Antibody substitutions against a RelE/ParE family toxin

The target, a RelE/ParE family toxin from Arcobacteraceae (possibly one domain of it): MIITLHAAKRFLERVIGKTEFTNKDLELANAYLTKVLKNVVPTSVAKSFALPGFENQFYVVHKHNAIITIIPKRD

The starting antibody Fv: VH: EVQLVESGGGLVQPGGSLRLSCAASGFTISNVIMHWVRQAPGKGLEWVGLILHGPGFIIYDPKFQDRATISADNSKNTAYLQMNSLRAEDTAVYYCARMINLGALYWGQGTLVTVSS VL: DIQMTQSPSSLSASVGDRVTITCRASRDIYDWLNWYQQKPGKAPKVLIYYADSLEEGVPSRFSGSGSGTDYTLTISSLQPEDFATYYCLQGSSTPRTFGQGTKVEIK

Co-folded model of the target and the binder:
């Protein structure tokens, strides 16, 4: 599972609410997302799934083995 | 089923320190962003900071950063707010809250801190 | 920091009145706005989240609207239990910031 730079930035911006962040913040976000998504098996049928730990709040959008972005779960 | 119970408030002299506790039940605090908010008597709401304990993100309003410490103990399912160098203007009800539903805060009942000589 | 300007600071209204309360953010907050009701001696209670989503159990007379920097809470027909102080909160960036509050009083 590859965490894109864009997905790490969206986690900081949308989940944490941090709009100015350091390389250390990006490293922590990448490590966290890698850890919580390590057992998720992406499928070509579904393009998104709930972010573990935030199942009522955020979806993870992926393409193959890459996490592309994180979006609000409206509903 | 879900509860947040703040404790540790009371009377403190200026210059003193206090640790507030937020005991959570019905959910695991390490999986949720927890906030601290305060309200001086007769005044509005003031955000103190947040913690997402799992990855270790802790963020303060800059005006508290030098004298506040937010932490959590997963084994006790409890979040903490340590305040040092207390002054009269720190007299307030201190609330903890969990964040869910796209940023909505669900609050405990608060604990009163009174700073007076 | 994002400043939230809430207006009016207070208002007097009668039961059955339509009440509107506004919050203006100093920059775009991308619908990350919540509304809270607080009665004396009680913790705040969420009414609306993500600009316009009604919290479960909140009466449908409450609604939220707006986008960008301008957001509105509307009470379509004020009831006796709605006399309280209302706050907006932006969740777009840290530090999170509240509006100064609007006290709704009986006329």
């Amino acid at each position: 599972m590859i965490i894109t730079l864009h997905a790490a930035k969206r986690f900081l911006e949308r989940v944490i609410g941090k709009t100015e962040f350091t390389n250390k913040d990006l490293e922590l976000a990448n490590a966290y997302l890698t850890k919580v998504l390590k057992n998720v098996v992406p499928t070509s049928v579904a393009k998104s799934f709930a972010l573990p730990g935030f199942e009522n709040q955020f979806y993870v959008v992926h393409k193959h083995n890459a996490i592309i972005t994180i979006i609000p779960k409206r509903d | 089923e879900v509860q947040l119970v703040e404790s540790g408030g009371g009377l403190v002299q200026p210059g003193g320190s206090l640790r507030l506790s937020c005991a959570a039940s019905g959910f695991t605090i390490s999986n949720v962003i927890m906030h601290w908010v305060r309200q001086a008597p007769g005044k509005g709401l003031e955000w103190v900071g947040l913690i997402l304990h799992g990855p270790g993100f802790i963020i303060y309003d800059p005006k508290f950063q030098d004298r506040a410490t937010i932490s959590a103990d997963n084994s006790k399912n409890t979040a903490y707010l340590q305040m040092n160098s207390l002054r009269a203007e720190d007299t307030a009800v201190y609330y903890c809250a969990r964040m869910i539903n796209l940023g909505a805060l669900y609050w405990g009942q608060g604990t009163l801190v009174t700073v007076s000589s | 920091d994002i400043q939230m300007t809430q207006s009016p600071s207070s208002l007097s209204a009668s039961v059955g009145d339509r009440v509107t309360i506004t919050c203006r953010a100093s920059r775009d907050i991308y619908d990350w706005l919540n509304w809270y009701q607080q009665k004396p001696g009680k913790a705040p209670k969420v009414l609306i989240y993500y600009a316009d989503s009604l919290e479960e159990g909140v009466p449908s007379r409450f609604s939220g609207s707006g986008s960008g920097t301008d957001y509105t809470l509307t009470i379509s027909s004020l009831q006796p239990e709605d006399f309280a102080t209302y706050y907006c909160l932006q969740g777009s960036s840290t530090p999170r910031t509240f509006g100064q509050g609007t006290k709704v009083e009986i006329k």

Numbering is sequential along each chain. Antibody residues carry VH or VL, and unprefixed residues belong to the target.

The site combines a helical surface, including F11, L12, V15, I16, L28 and Y32, with loops and strands around G17, F54, Q57 and P72. At the start, VH CDR-H2 lies against the helices, VL CDR-L3 hydrogen-bonds to the backbone at I16 and G17, and VL W32 and VL Y50 rest on P72. Every structure and binding effect here is computed, and however plausible, none has been measured. Each step is compared with the parent, the best design so far.

Step 1. Q: VH N101 in CDR-H3 grazes N56 and Q57, while VL T94 in CDR-L3 shares a backbone hydrogen bond with G17. What does VH N101H/VL T94V do? A: It ranks lower, and the starting design stays. The model finds no reliable placement, so contacts cannot tell us which substitution matters.

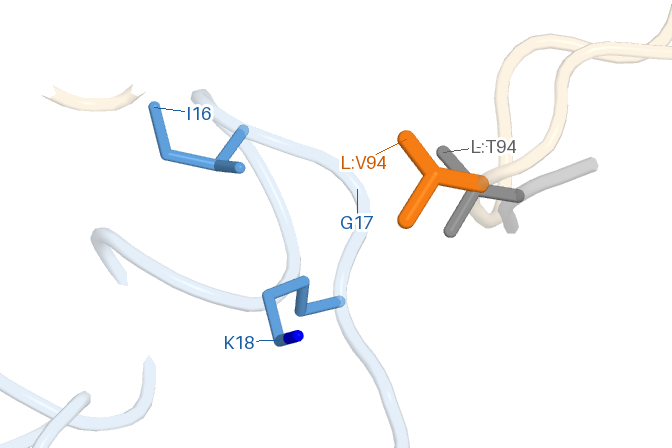
VL T94V beside I16, G17 and K18, with the old side chain gray, the new one orange and target residues blue. Dashes in these pictures mark polar contacts in a single prediction; a bond that most other predictions lack is treated as absent in the text.

Step 2. Q: VH I33 in CDR-H1 packs against V15, I16 and F54; in CDR-H3, VH M99 brushes V15 and Q57, and VH N101 brushes N56 and Q57. How does VH I33L/M99Q/N101H fare? A: Computed binding goes down. Leucine only skims isoleucine's partners, glutamine just reaches Q57, and histidine adds nothing. Looser hydrophobic packing may be the cost.

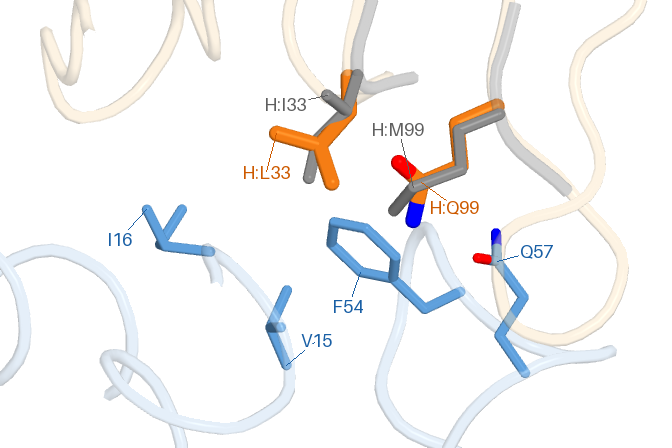
VH I33L/M99Q with V15, I16, F54 and Q57.

Step 3. Q: VH P55 in CDR-H2 rests on Y32, and VH N101 lies at the edge of N56 and Q57. What about VH P55A/N101H? A: The modelled interaction gets stronger, and this becomes the parent. Alanine keeps the Y32 contact, VH N31 and VH L52 join it, and the VH G54 backbone hydrogen-bonds to K35. Histidine remains peripheral. Removing proline's constraint may let the loop settle, though neither substitution is tested alone.

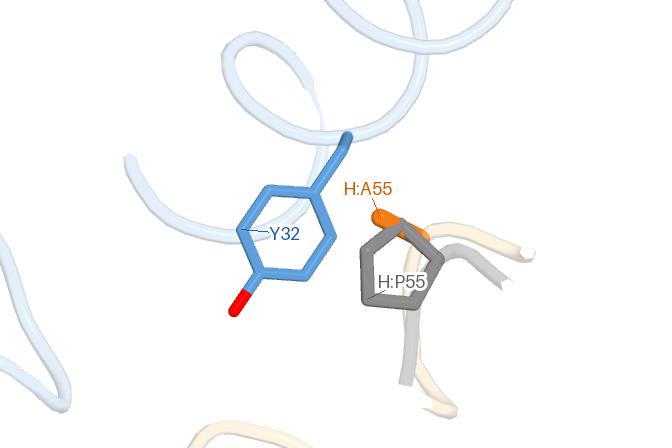
VH P55A next to Y32.

Step 4. Q: VL R96 in CDR-L3 hydrogen-bonds to the I16 backbone. What happens with VL R96N? A: Computed binding is about unchanged, and the parent keeps arginine. The shorter asparagine makes no lasting target contact, which suggests that this hydrogen bond contributes little.

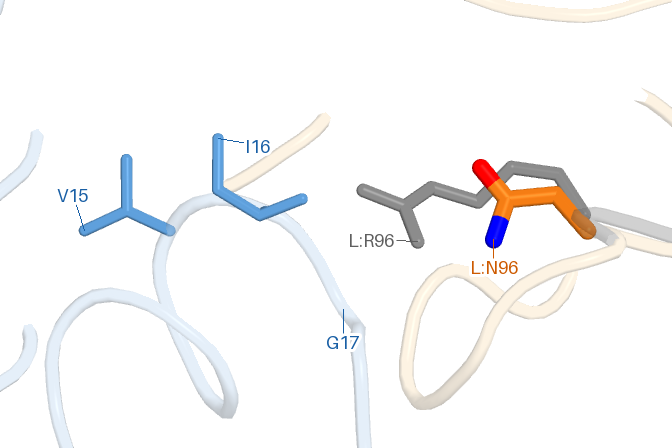
VL R96N near V15, I16 and G17.

Step 5. Q: In this parent, VH I33 packs against V15 and F54, the VH G54 backbone bonds to K35, and VH M99 touches F54. Where does VH I33L/G54N/M99Q rank? A: Higher, so all three are carried forward. Leucine keeps both partners, asparagine only brushes Y32 and K35, and glutamine hydrogen-bonds to Q57 through backbone and side chain. VH V32 gains G53, and VH L52 gains F11. Two of these substitutions appeared in step 2, so their value probably depends on the accompanying CDR-H2 sequence.

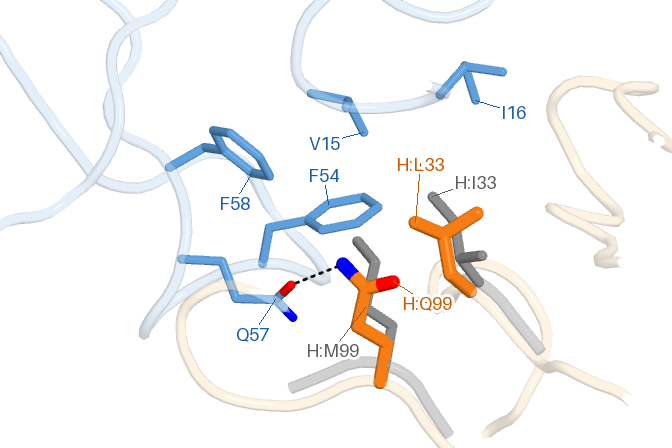
VH I33L/M99Q among V15, I16, F54, Q57 and F58.

Step 6. Q: VH F57 in CDR-H2 contacts F11, L12, I16, D25, L28 and A29; VH H101 grazes N56 and Q57; VL T94 packs and hydrogen-bonds at G17. What follows from VH F57I/VH H101N/VL T94V? A: The ranking hardly moves, and the parent stays. Isoleucine reaches only I16 and L28, asparagine stays peripheral, and valine keeps the backbone bond to G17 while touching K18. VH V32 loses G53 and VH L52 loses I16, but new backbone bonds, VH N54 to K35 and VH L102 to N56, may compensate.

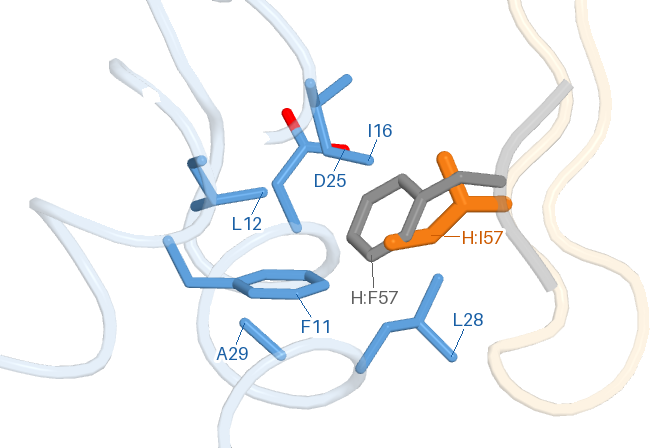
VH F57I facing F11, L12, I16, D25, L28 and A29.

Step 7. Q: VH F57 covers that helical patch, and VH G103 in CDR-H3 lies just within reach of Q57. How does VH F57V/G103L compare? A: It is a far poorer predicted binder, with no dependable pose. Valine may underfill the patch, or leucine may crowd CDR-H3; the pair leaves this unresolved.

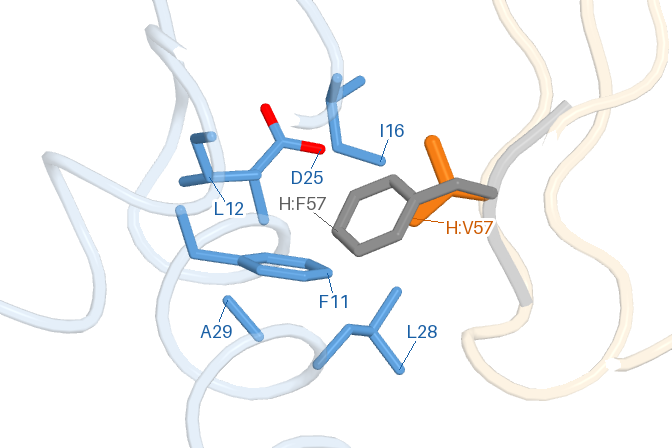
VH F57V with F11, L12, I16, D25, L28 and A29.

Step 8. Q: VH V32 in CDR-H1 sits against G53. What does VH V32H bring? A: The modelled interaction gets weaker. Histidine only skims G53, VH N31 loses its packing and hydrogen bond with Y32, and VH L52 loses F11, although VH N54 gains a backbone bond to K35. The larger ring probably shifts the loop.

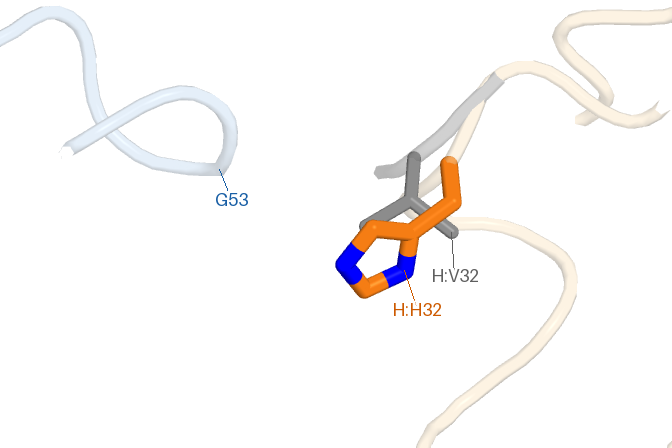
VH V32H beside G53.

Step 9. Q: VH N54 brushes Y32 and K35, VH F57 spans the helical patch, and VL R96 bonds to the I16 backbone. What about VH N54G/VH F57Y/VL R96A? A: Computed binding goes down. Glycine recovers the K35 backbone bond, tyrosine keeps most of the packing and hydrogen-bonds to the D25 and A29 backbones, and alanine loses touch. VH V32 leaves G53 and VH L52 leaves F11. The added hydrogen bonds apparently do not offset the losses.

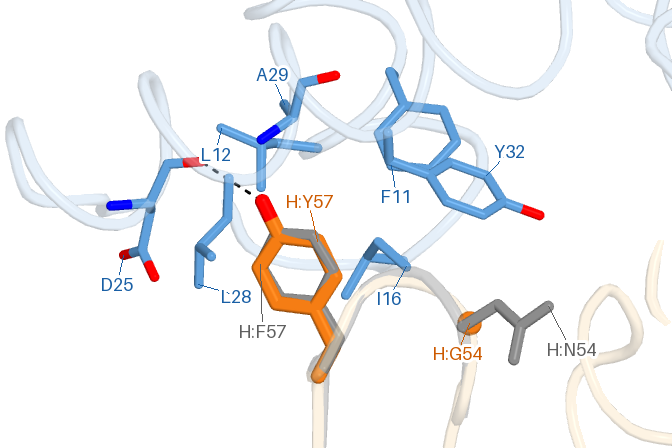
VH F57Y/N54G with F11, L12, I16, D25, L28, A29 and Y32.

Step 10. Q: VH L52 in CDR-H2 nestles among F11, I16, Y32 and F54. What is the effect of VH L52E? A: It is predicted to destabilize the complex greatly, and no convincing pose emerges. Burying a carboxylate among hydrophobic side chains would strip away its water without supplying a countercharge, a likely explanation.

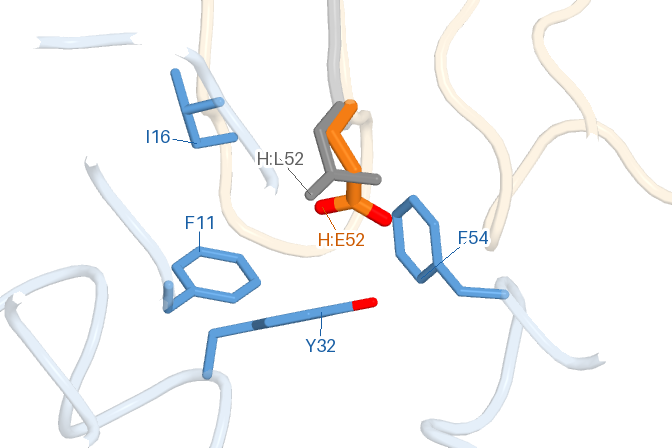
VH L52E laid onto the parent's pose, with F11, I16, Y32 and F54.

Step 11. Q: VH L33 contacts V15 and F54, VH L52 fills the neighboring hydrophobic pocket, and VH G56 grazes L28. How does VH L33Y/L52A/G56Y do? A: It ranks far lower and cannot be placed reliably. Alanine may leave a cavity, and either tyrosine may be too bulky, but their effects cannot be separated.

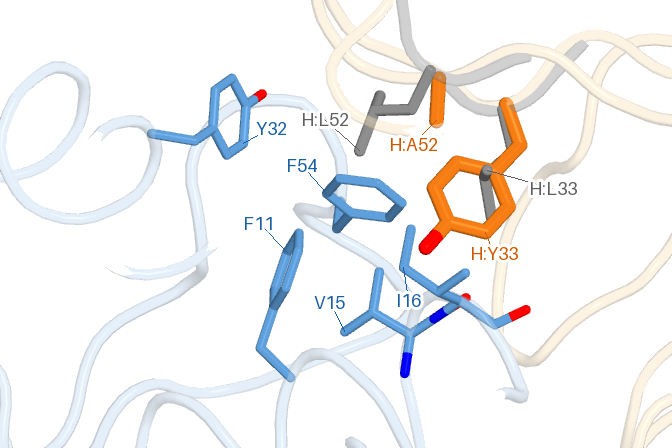
VH L33Y/L52A laid onto the parent's pose, with F11, V15, I16, Y32 and F54.

Step 12. Q: VL T94 packs against G17 and hydrogen-bonds to its backbone through both main chain and side chain. What does VL T94L change? A: This is a poorer predicted binder. Leucine touches I16 and G17 and keeps only the main-chain bond. VH V32 loses G53, VH L52 loses F11, and VH I59 loses I16. Valine also lacked the hydroxyl in step 6 without a net penalty, so leucine's bulk may be the trouble.

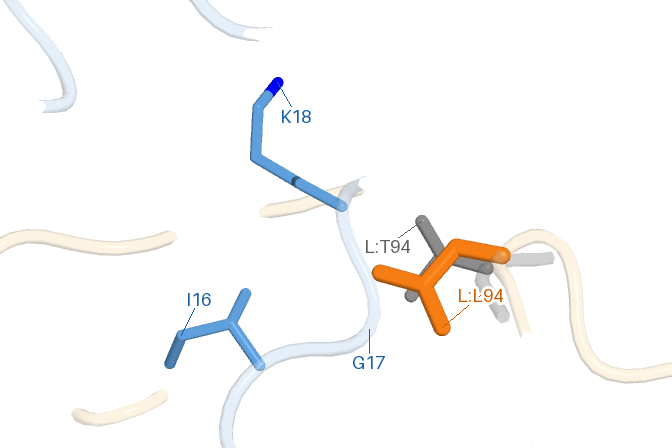
VL T94L alongside I16, G17 and K18.

Step 13. Q: VH I59 in CDR-H2 lies on I16 and K18, and VL Y50 in CDR-L2 lies on R74. What comes of VH I59W/VL Y50W? A: The modelled interaction gets much weaker. Both tryptophans keep the old partners, and VH W59 adds D25. VL T94 trades G17 packing for a bond to the I16 backbone, and VH V32 loses G53. These modest shifts do not explain so large a drop.

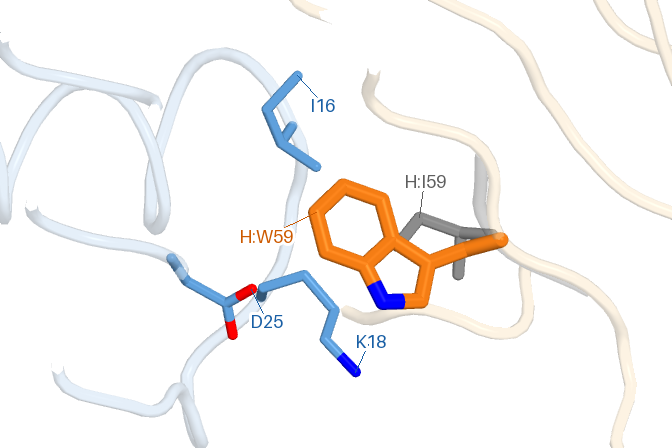
VH I59W with I16, K18 and D25.

Step 14. Q: VH L52 touches F11, I16, Y32 and F54. Where does VH L52K leave the design? A: Computed binding goes down sharply. Lysine retains only I16 and F54, while VH N31 loses Y32 and VH V32 loses G53. Together with step 10, this suggests that the pocket rejects charge of either sign.

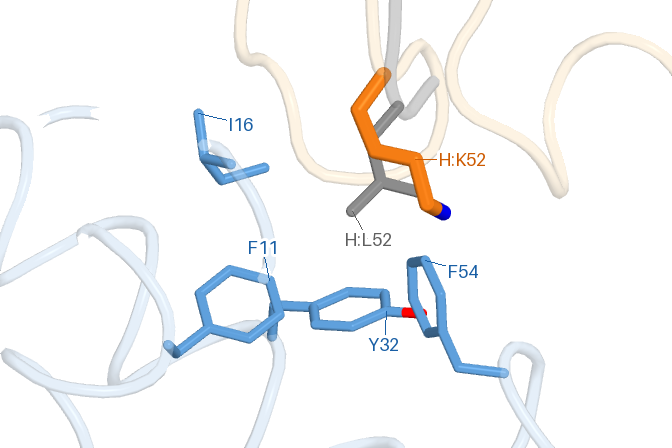
VH L52K among F11, I16, Y32 and F54.

Step 15. Q: VH F57 covers the helical patch, VL Y50 rests on R74, and VL R96 bonds to the I16 backbone. How does VH F57P/VL Y50F/VL R96Q compare? A: It ranks far lower, with no trustworthy pose. Proline, which removes the aromatic ring and constrains the backbone, is a plausible cause, though it is not isolated.

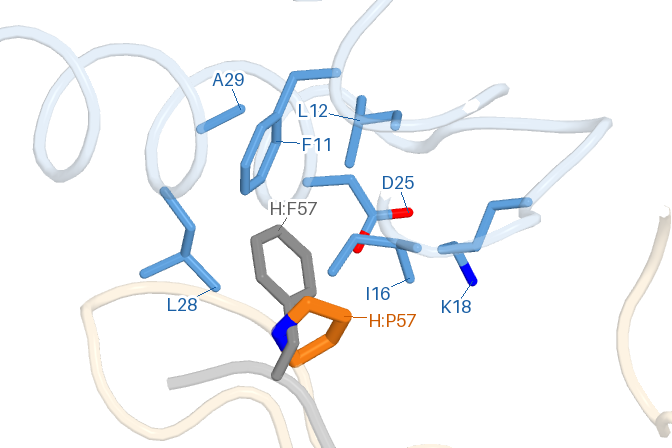
VH F57P laid onto the parent's pose, with F11, L12, I16, K18, D25, L28 and A29.

Step 16. Q: VH Q99 hydrogen-bonds to Q57, and VH H101 skims N56 and Q57. What does VH Q99E/H101S do? A: The pair is predicted to destabilize the complex severely. Both new residues merely brush Q57. VH V32 loses G53 and VH L52 loses F11, while VL Y50 gains P72. Glutamate's side chain has a charge and lacks glutamine's hydrogen-bond donor, which may matter, but serine could share the responsibility.

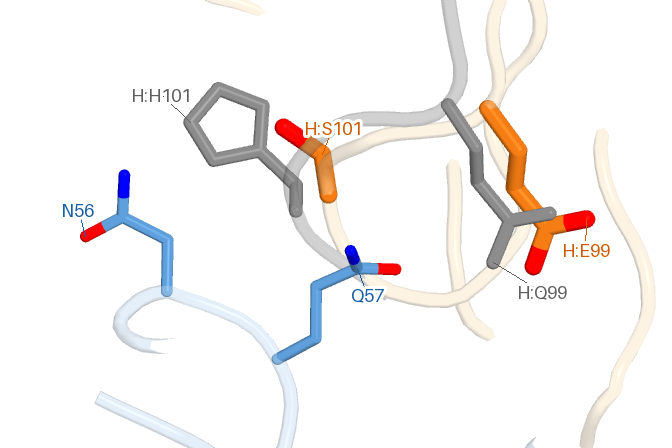
VH Q99E/H101S near N56 and Q57.

Step 17. Q: VH L102 in CDR-H3 packs against Q57, P72 and K73. What happens with VH L102G? A: Computed binding goes up, and the substitution is kept. Glycine only grazes N56 and Q57, so its own contacts do not explain the gain. Perhaps it relieves crowding or lets the loop bend more comfortably.

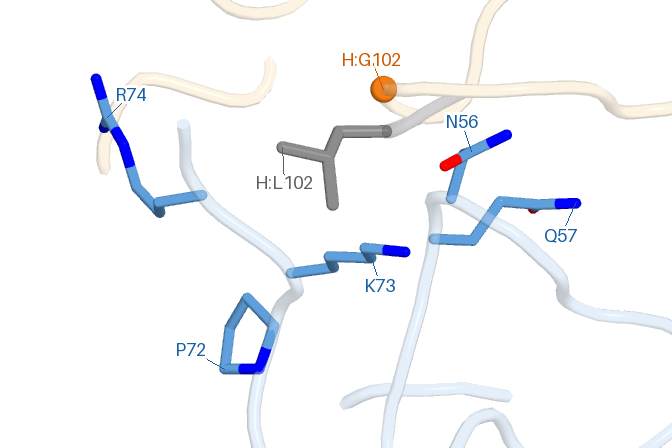
VH L102G with N56, Q57, P72, K73 and R74.

The best design carries VH I33L/G54N/P55A/M99Q/N101H/L102G with VL unchanged. It ranks far higher than the start, and its predicted interface is confident: VH: EVQLVESGGGLVQPGGSLRLSCAASGFTISNVLMHWVRQAPGKGLEWVGLILHNAGFIIYDPKFQDRATISADNSKNTAYLQMNSLRAEDTAVYYCARQIHGGALYWGQGTLVTVSS VL: DIQMTQSPSSLSASVGDRVTITCRASRDIYDWLNWYQQKPGKAPKVLIYYADSLEEGVPSRFSGSGSGTDYTLTISSLQPEDFATYYCLQGSSTPRTFGQGTKVEIK

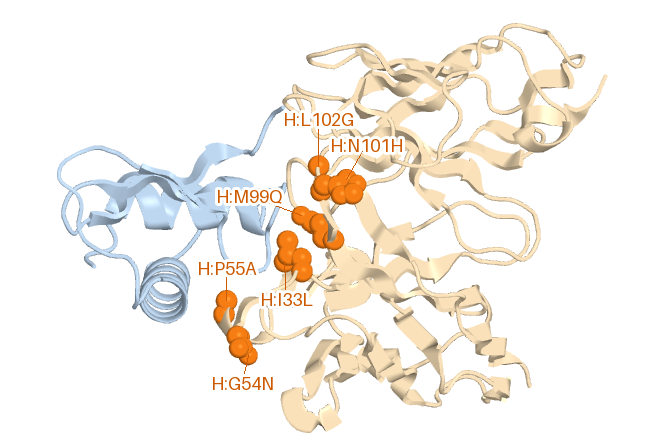
The final complex, with the target pale blue, the antibody pale orange and the side chains that differ from the start as orange spheres.

What does this target want? The predictions favor a hydrophobic center: leucine at VH 52 among F11, I16, Y32 and F54, phenylalanine at VH 57 across the helices, and aliphatic residues at VH 33 and VH 59. Isoleucine at VH 57 is tolerated in one combination. Around this center they favor compact residues, with valine at VH 32 against G53, glycine at VH 102, and alanine at VH 55 joining VH N31 and VH N54 on Y32.

At the polar rim, the favored design has VH Q99 bonding to Q57, VH H101 against N56, VL T94 bonding to G17 and VL S53 bonding to D75. The aromatic VL W32 covers F58 and P72, and VL Y50 meets R74. The VL R96 hydrogen bond appears dispensable.

The predictions argue most clearly against charge at VH 52, histidine at VH 32 and leucine at VL 94. From combinations only, they also discourage valine or proline at VH 57, glutamate at VH 99, and paired tryptophans at VH 59 and VL 50.